Scientist: A glutamate on one helix of the target takes backbone hydrogen bonds from a whole stretch of the nanobody's CDR2 loop. That target is UPF0223 protein str0998 from Streptococcus thermophilus.

Its sequence is: MTKGNYSYPLDPSWSTEEITTVLHFLSQVEKAYESKVDRDQLLEAYKAFKTVVPGKASEKQLDKAFQEASGFSTYQAVRAAKAKEKGFVTLGK

The starting nanobody is: QVQLQESGGGLVQAGGSLRLSCAASGYTLSGNLTGWYRQAPGKEREFVAAILAFTGTVYADSVKGRFTISRDNAKNTVYLQMNSLKPEDTAVYYCAAVEDIYGGPRTYWGQGTQVTVSS

This is the structural model for those sequences.
């Protein structure tokens, strides 16, 4: 379940643009849990995120850290979006 | 038309505090990523802090424990509380908001507010 206010650490190697891209994706995942998010918008954000975090190991580390901080799973949000052809992702609270 | 207006900058002695405000019009900050960036003379713009669509916050290492970002949804305003200011915090601070639109996200920038920290 959501933890309310939380803080997530950044990778010090990311440029300002890369930070914004990653945070935008995390924000879409947050929307899936807190409200709803358009399936295509979430997947577009994920695609951009993957240009910054292309490795599976790094992605899993980020997902674990984000889930520990927020209670939200990036993996589950992307999986839910891929399972739909259209519409909104709602993971529930 | 989306507009972001920063305020609250000024001259302050090292160790002092300032609170920056970013008021939005034509755009709802709740449900969208909003952040603060800064640019010192001769340097590239750097990330300072962001608040995600709802409650998540993220900070650059250089400001953690000193700066706090928050949002007042009723006022459609994001704040940056800056404590324990140092001369190296001197910069123009910019508010930025990311709107999700068809074809990808769009970033809107304010005009910036000057923060000067004297030793």
């Amino acid at each position: 379940m959501t933890k309310g206010n939380y803080s997530y650490p950044l990778d010090p190697s990311w440029s300002t643009e890369e930070i914004t891209t990653v945070l935008h994706f995390l924000s879409q995942v947050e929307k899936a849990y807190e409200s709803k998010v358009d399936r295509d918008q979430l997947l577009e954000a994920y695609k951009a995120f993957k240009t910054v975090v292309p490795g599976k190991a790094s992605e899993k580390q980020l997902d674990k850290a984000f889930q520990e901080a927020s209670g939200f799973s990036t993996y589950q949000a992307v999986r839910a979006a891929k399972a739909k052809e259209k519409g909104f992702v709602t993971l529930g609270k | 038309q989306v507009q972001l207006q920063e305020s609250g900058g000024g001259l302050v002695q090292a160790g002092g505090s300032l609170r920056l405000s970013c008021a939005a019009s034509g755009y709802t900050l709740s449900g969208n990523l909003t952040g603060w960036y800064r640019q010192a003379p001769g340097k590239e713009r750097e990330f300072v802090a962001a608040i995600l669509a709802f409650t998540g916050t993220v900070y650059a290492d250089s400001v953690k424990g000193r700066f706090t970002i928050s949002r007042d949804n009723a006022k459609n305003t994001v704040y940056l509380q800056m404590n324990s200011l140092k001369p190296e915090d001197t910069a123009v601070y910019y508010c930025a908001a990311v709107e999700d639109i068809y074809g990808g996200p769009r970033t809107y920038w304010g005009q910036g507010t000057q923060v000067t920290v004297s030793s």

Numbering each chain sequentially, with no antibody scheme, how do they meet?

Colleague: The structures and the effects on binding all come from computation, not measurement. That glutamate is E30, held by binder residues 53 to 56. The binder's L33, F47, L52 and V58 gather around target L23, while CDR3 covers target H24 and pairs its D100 with target K31. Each variant is made from the best design so far, the parent sequence.

Scientist: Following G31D/A50I, how does binding compare with the parent sequence?

Colleague: It is predicted to be worse. In CDR1, D31 keeps the backbone hydrogen bond to target K31. In CDR2, I50 presses against target L23, which alanine only grazes, but binder F47 loses L23. Crowding is plausible, though neither substitution is tested alone.

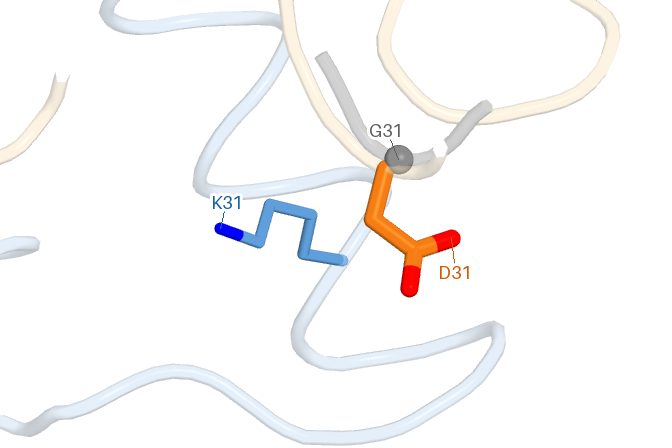
G31D beside target K31, with the old side chain gray, the new one orange and target residues blue. Dashes in these pictures mark polar contacts in a single prediction; only those that persist from model to model count as bonds in the text.

Scientist: Would F54Y/V98T hurt the binder's grip?

Colleague: No, predicted binding holds steady. Y54 in CDR2 lies against target E30, K31, E34 and S35 just as phenylalanine does, and T98 in CDR3 still meets target H24. Both roughly preserve shape, which may be why their hydroxyls are tolerated.

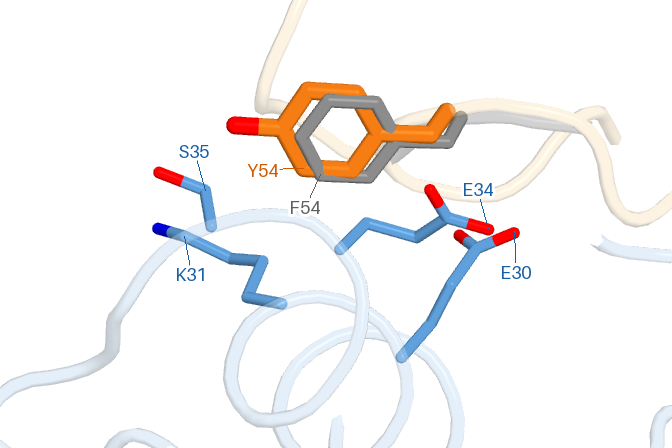
F54Y with target E30, K31, E34 and S35.

Scientist: Would L52W be expected to raise or lower binding?

Colleague: Lower it, the predictions say. Tryptophan keeps leucine's contacts with target L23, L26 and S27 and adds Y6, Y8 and F66. But binder A53 loses its hold on target S27 and K31, and F54 on S35, so the bulky ring may displace the rest of CDR2.

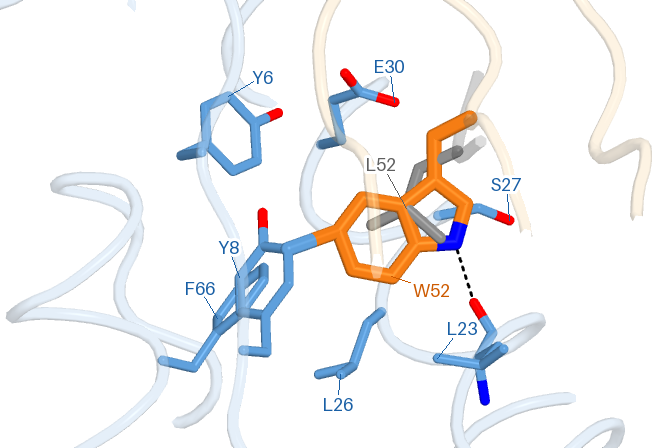
L52W among target Y6, Y8, L23, L26, S27 and F66.

Scientist: How does V58L compare with the parent sequence?

Colleague: It is predicted to bind comparably. This CDR2 side chain keeps target Y8 and L23 and trades L10 for Y6, apparently an even exchange of hydrophobic contacts.

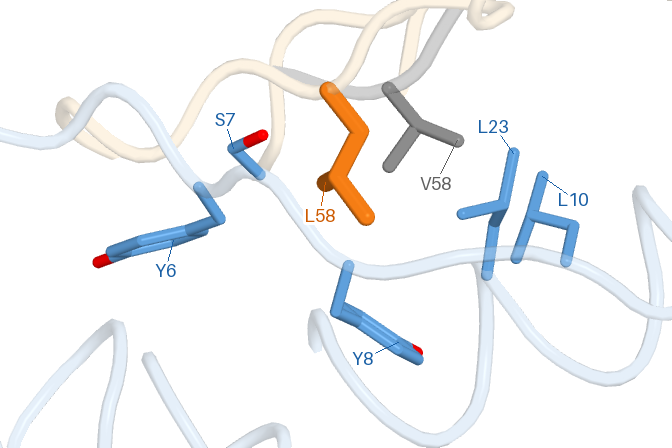
V58L with target Y6, Y8, L10 and L23.

Scientist: Would L52T/D100W weaken the grip?

Colleague: Yes, predicted binding is far weaker. The variant cannot be placed reliably on the target, so its contacts are unknown. It gives up a leucine that rests on target L23, L26 and S27, and an aspartate that bonds to target H24 and K31. Either loss could be responsible.

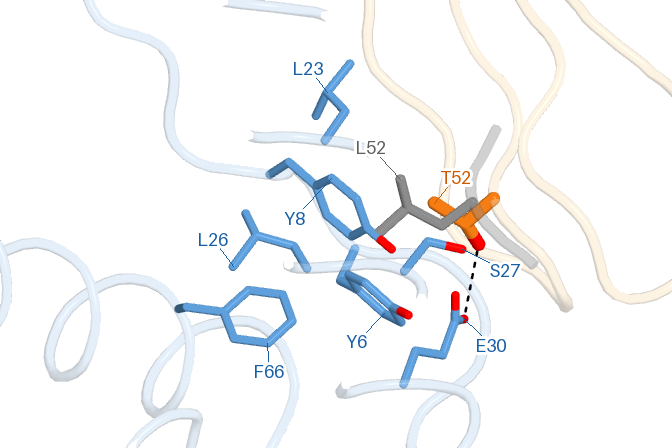
L52T with target L23, L26 and S27.

Scientist: Would F54N/I101T raise or lower binding?

Colleague: Neither, by prediction. N54 loses the ring's packing against target K31 and S35 but hydrogen-bonds to E34, perhaps in compensation, and its backbone still holds E30. In CDR3, T101 forfeits only a faint touch on target Q41.

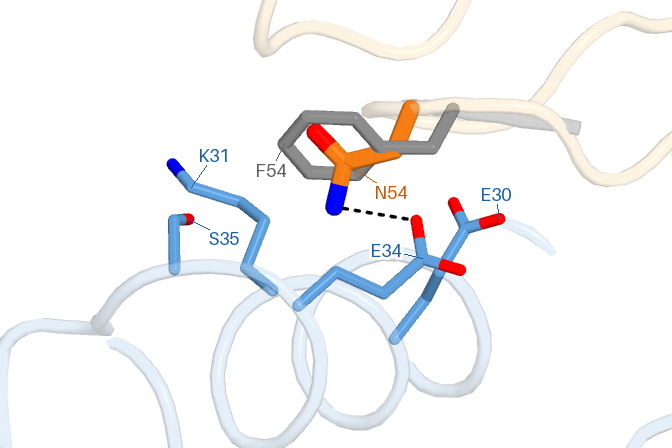
F54N with target E30, K31, E34 and S35.

Scientist: Following N32K/G103L, how does the binder fare?

Colleague: About the same in modelled binding. Neither position 32 in CDR1 nor 103 in CDR3 engages the target consistently, before or after, so the new charge and bulk seem to find no partner.

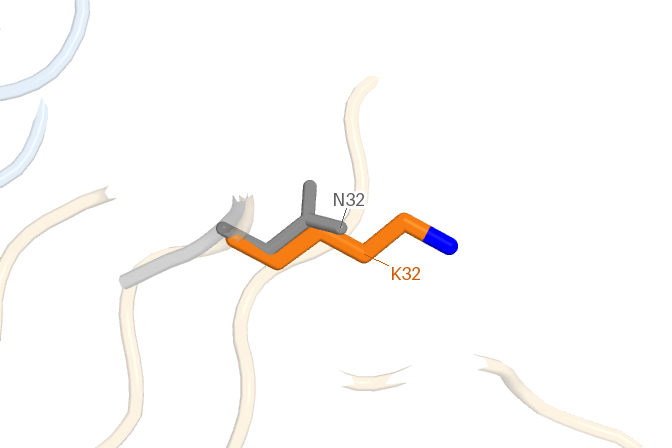
N32K, with no target residue near enough to draw.

Scientist: Would L52M/V98S hurt binding?

Colleague: No, it is expected to hold. Methionine, flexible and still hydrophobic, keeps target L26 and S27 while losing L23. The smaller S98 only brushes target H24, but binder N32 gains a hydrogen bond to target K31, which may offset that.

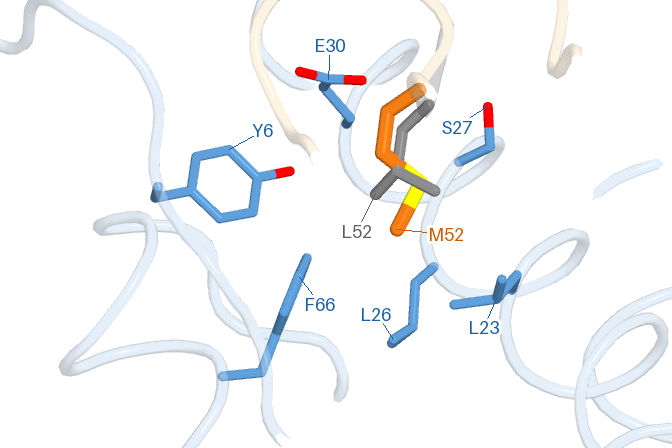
L52M with target L23, L26 and S27.

Scientist: Which way would T55N/V58W move binding?

Colleague: Down, according to the predictions. N55 loses threonine's hydrogen bond to the backbone of target G4. W58 keeps valine's partners and adds target Y6, L26 and F66. The lost bond or the ring's bulk might outweigh that extra packing, but this variant cannot separate them.

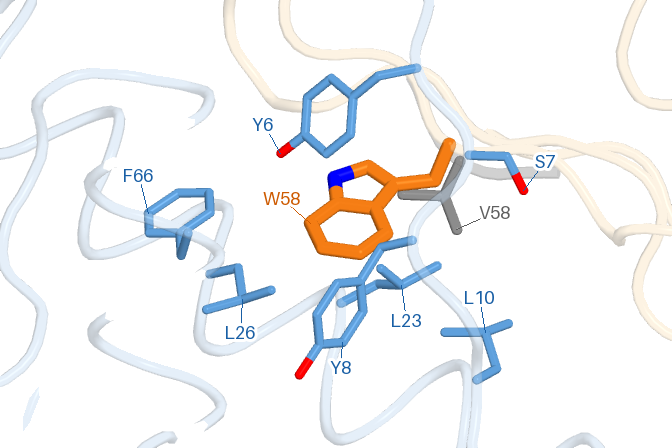
V58W among target Y6, Y8, L10, L23, L26 and F66.

Scientist: How does N32H/P105A compare?

Colleague: Predicted binding is similar. H32 comes just within reach of target S27 and K31, and A105 in CDR3 rests on target H24 as proline does, suggesting that this contact needs no ring.

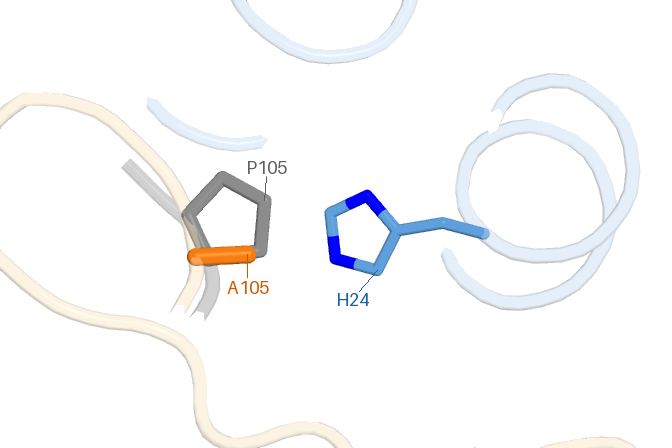
P105A beside target H24.

Scientist: Would F54H loosen the grip?

Colleague: No, the modelled grip holds. Histidine still lies against target E30, K31 and E34, and hydrogen-bonds to S35. The bond to E30 comes from the backbone, which may explain why such different side chains serve here.

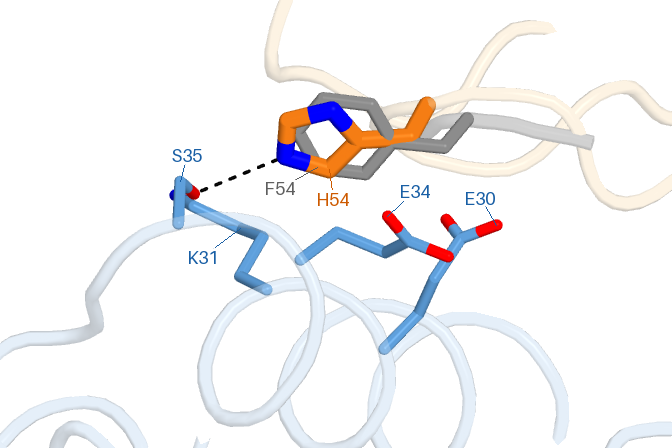
F54H with target E30, K31, E34 and S35.

Scientist: Would T55R/G103R be expected to raise or lower binding?

Colleague: Raise it, by prediction, so this variant replaces the starting design as the parent sequence. R55 keeps the bonds to target G4 and E30, and adds packing on Y6 and a salt bridge with E34. R103 just reaches target E44. Positive charge plausibly suits these acidic neighbours, though neither arginine is tested alone.

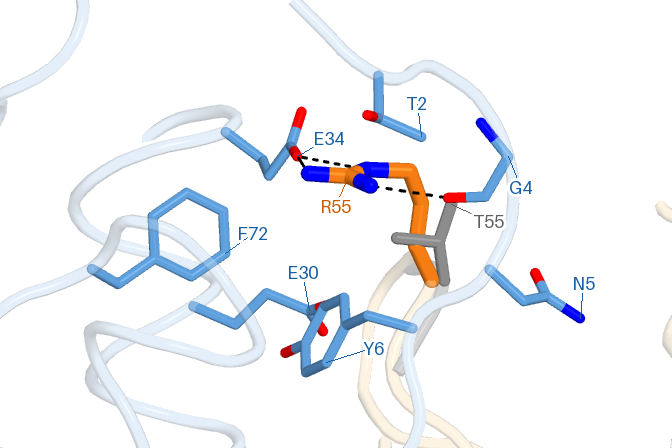
T55R with target G4, Y6, E30 and E34.

Scientist: Following R55T/G56I, how does binding compare with that parent sequence?

Colleague: It is predicted to be better, and both substitutions carry forward. Restoring T55 gives up the salt bridge to target E34 and the contacts with G4 and Y6. But I56 keeps glycine's backbone bond to target E30 and lays a side chain against E30, S70 and F72. Covering that partly nonpolar surface may more than repay the loss.

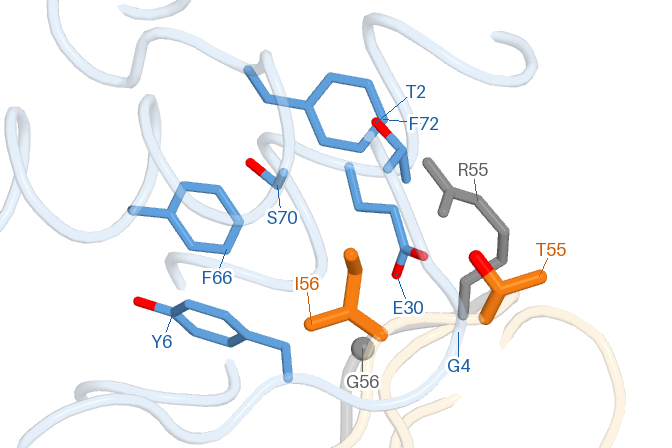
R55T/G56I with target G4, Y6, E30, S70 and F72.

Scientist: Would F54Y hurt in this setting?

Colleague: No, binding is expected to stay level. Tyrosine again reproduces phenylalanine's contacts, and its hydroxyl gains no bond to the target.

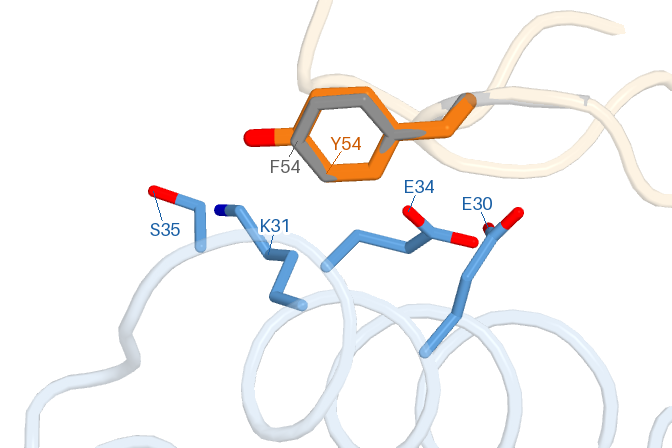
F54Y beside target E30, K31, E34 and S35.

Scientist: Would T57Y raise or lower binding?

Colleague: Probably lower it, though the prediction leaves some doubt. Tyrosine swaps threonine's hydrogen bond to target N5 for packing on G4 and N5. Backbone bonds from binder A53 to target S27 and from I56 to E30 also disappear, hinting that the ring shifts CDR2.

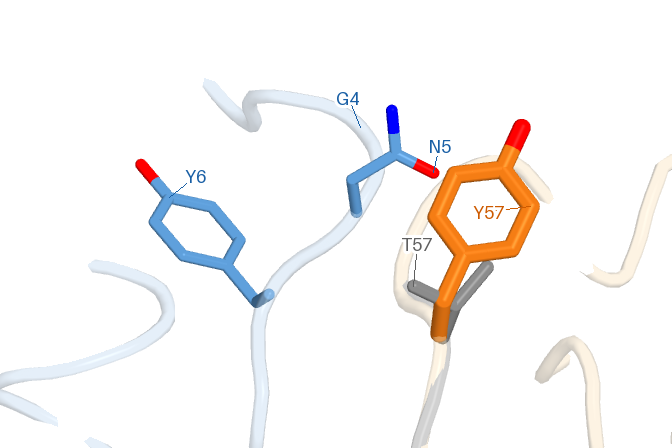
T57Y with target G4, N5 and Y6.

Scientist: How does R103G/P105S compare with the parent sequence?

Colleague: It is predicted to bind slightly better, and becomes the parent sequence. R103 has no lasting contact by this stage, and the restored glycine only skims target E44. S105 sits on target H24 like proline. The contacts don't explain the small gain.

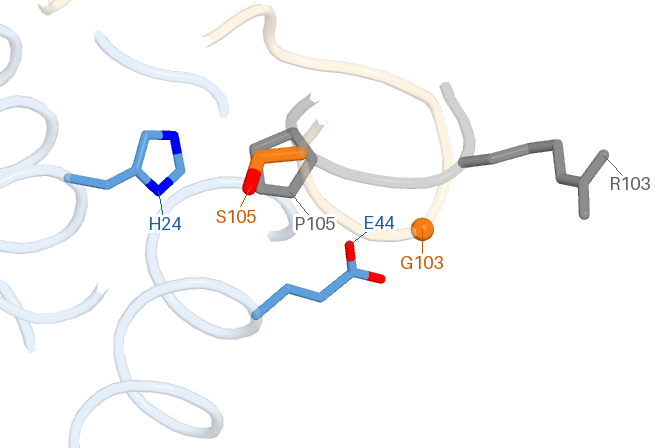
R103G/P105S with target H24 and E44.

Scientist: Would G103L/S105A hurt the grip?

Colleague: No, predicted binding stays about the same. L103 makes only glancing contact with target D40, Q41 and E44, and A105 keeps target H24. With no gain, the parent sequence retains G103 and S105.

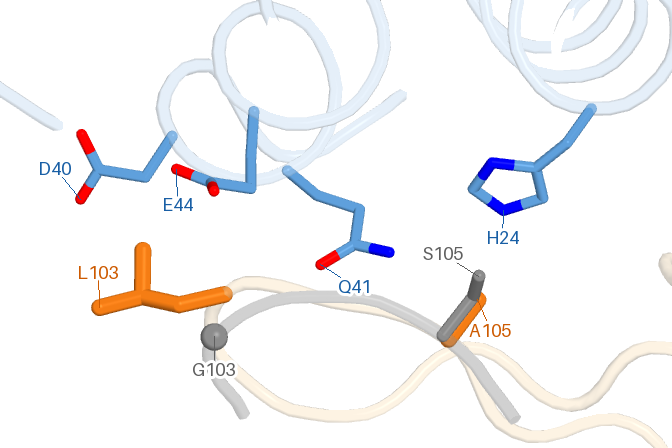
G103L/S105A with target H24, D40, Q41 and E44.

Scientist: Would G104H move binding up or down?

Colleague: Neither is expected. Glycine grazes target Q41 and E44, and histidine only Q41. This part of CDR3 seems too peripheral for the added ring to matter.

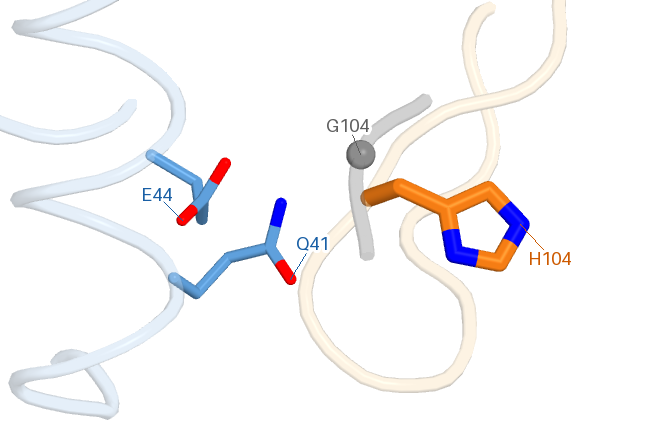
G104H near target Q41 and E44.

Scientist: Following V58I, how does the binder compare?

Colleague: It is predicted to bind better, and the substitution is kept. Isoleucine meets the same target residues as valine: Y8, L10 and L23. It adds a carbon while keeping valine's branch next to the backbone, so it may fill the space more snugly. Leucine, which branches farther out, loses L10 and brings no gain, albeit in an earlier parent sequence.

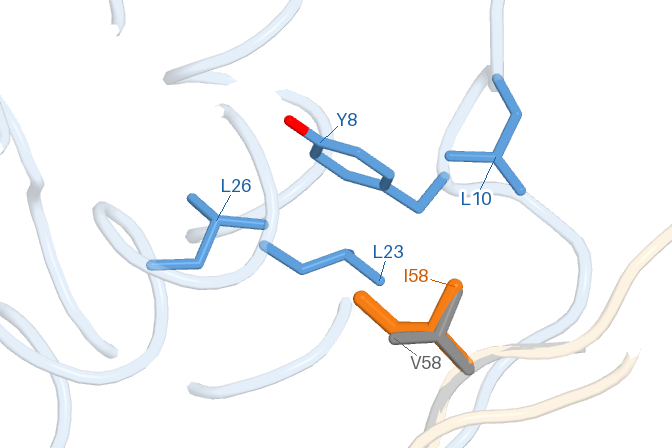
V58I with target Y8, L10, L23 and L26.

Scientist: Which design comes out best overall?

Colleague: That one, which differs from the start by G56I/V58I/P105S. It is predicted to bind far better than the starting nanobody, with a confidently modelled interface.

Its sequence is: QVQLQESGGGLVQAGGSLRLSCAASGYTLSGNLTGWYRQAPGKEREFVAAILAFTITIYADSVKGRFTISRDNAKNTVYLQMNSLKPEDTAVYYCAAVEDIYGGSRTYWGQGTQVTVSS

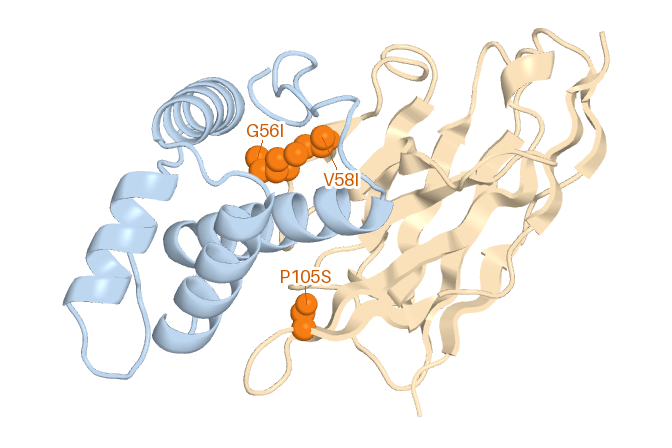
The final complex, with the target pale blue, the binder pale orange and side chains that differ from the start as orange spheres.

Scientist: So what does this target want from a binder?

Colleague: The predictions favor a CDR2 backbone that wraps target E30, flanked by medium-sized hydrophobic side chains. That means isoleucine at 58 against target Y8, L10 and L23, leucine or methionine at 52 against L26 and S27, and probably isoleucine at 56 toward S70 and F72, though that substitution is never tested alone. Binder L33, Y37 and F47 cover the target helix from T16 to H24, and D100 supplies the charge opposite target K31, but their individual worth is untested.

Binder position 54 accepts aromatic or polar residues, small side chains at 98 and 105 suffice beside target H24, and 32, 103 and 104 offer little contact. The predictions argue against tryptophan at 52 and especially L52T/D100W. More tentatively, they disfavor large aromatics at 57 and 58 and extra bulk at 50. Added packing seems most useful when it leaves the loop's backbone bonds to target S27 and E30 intact.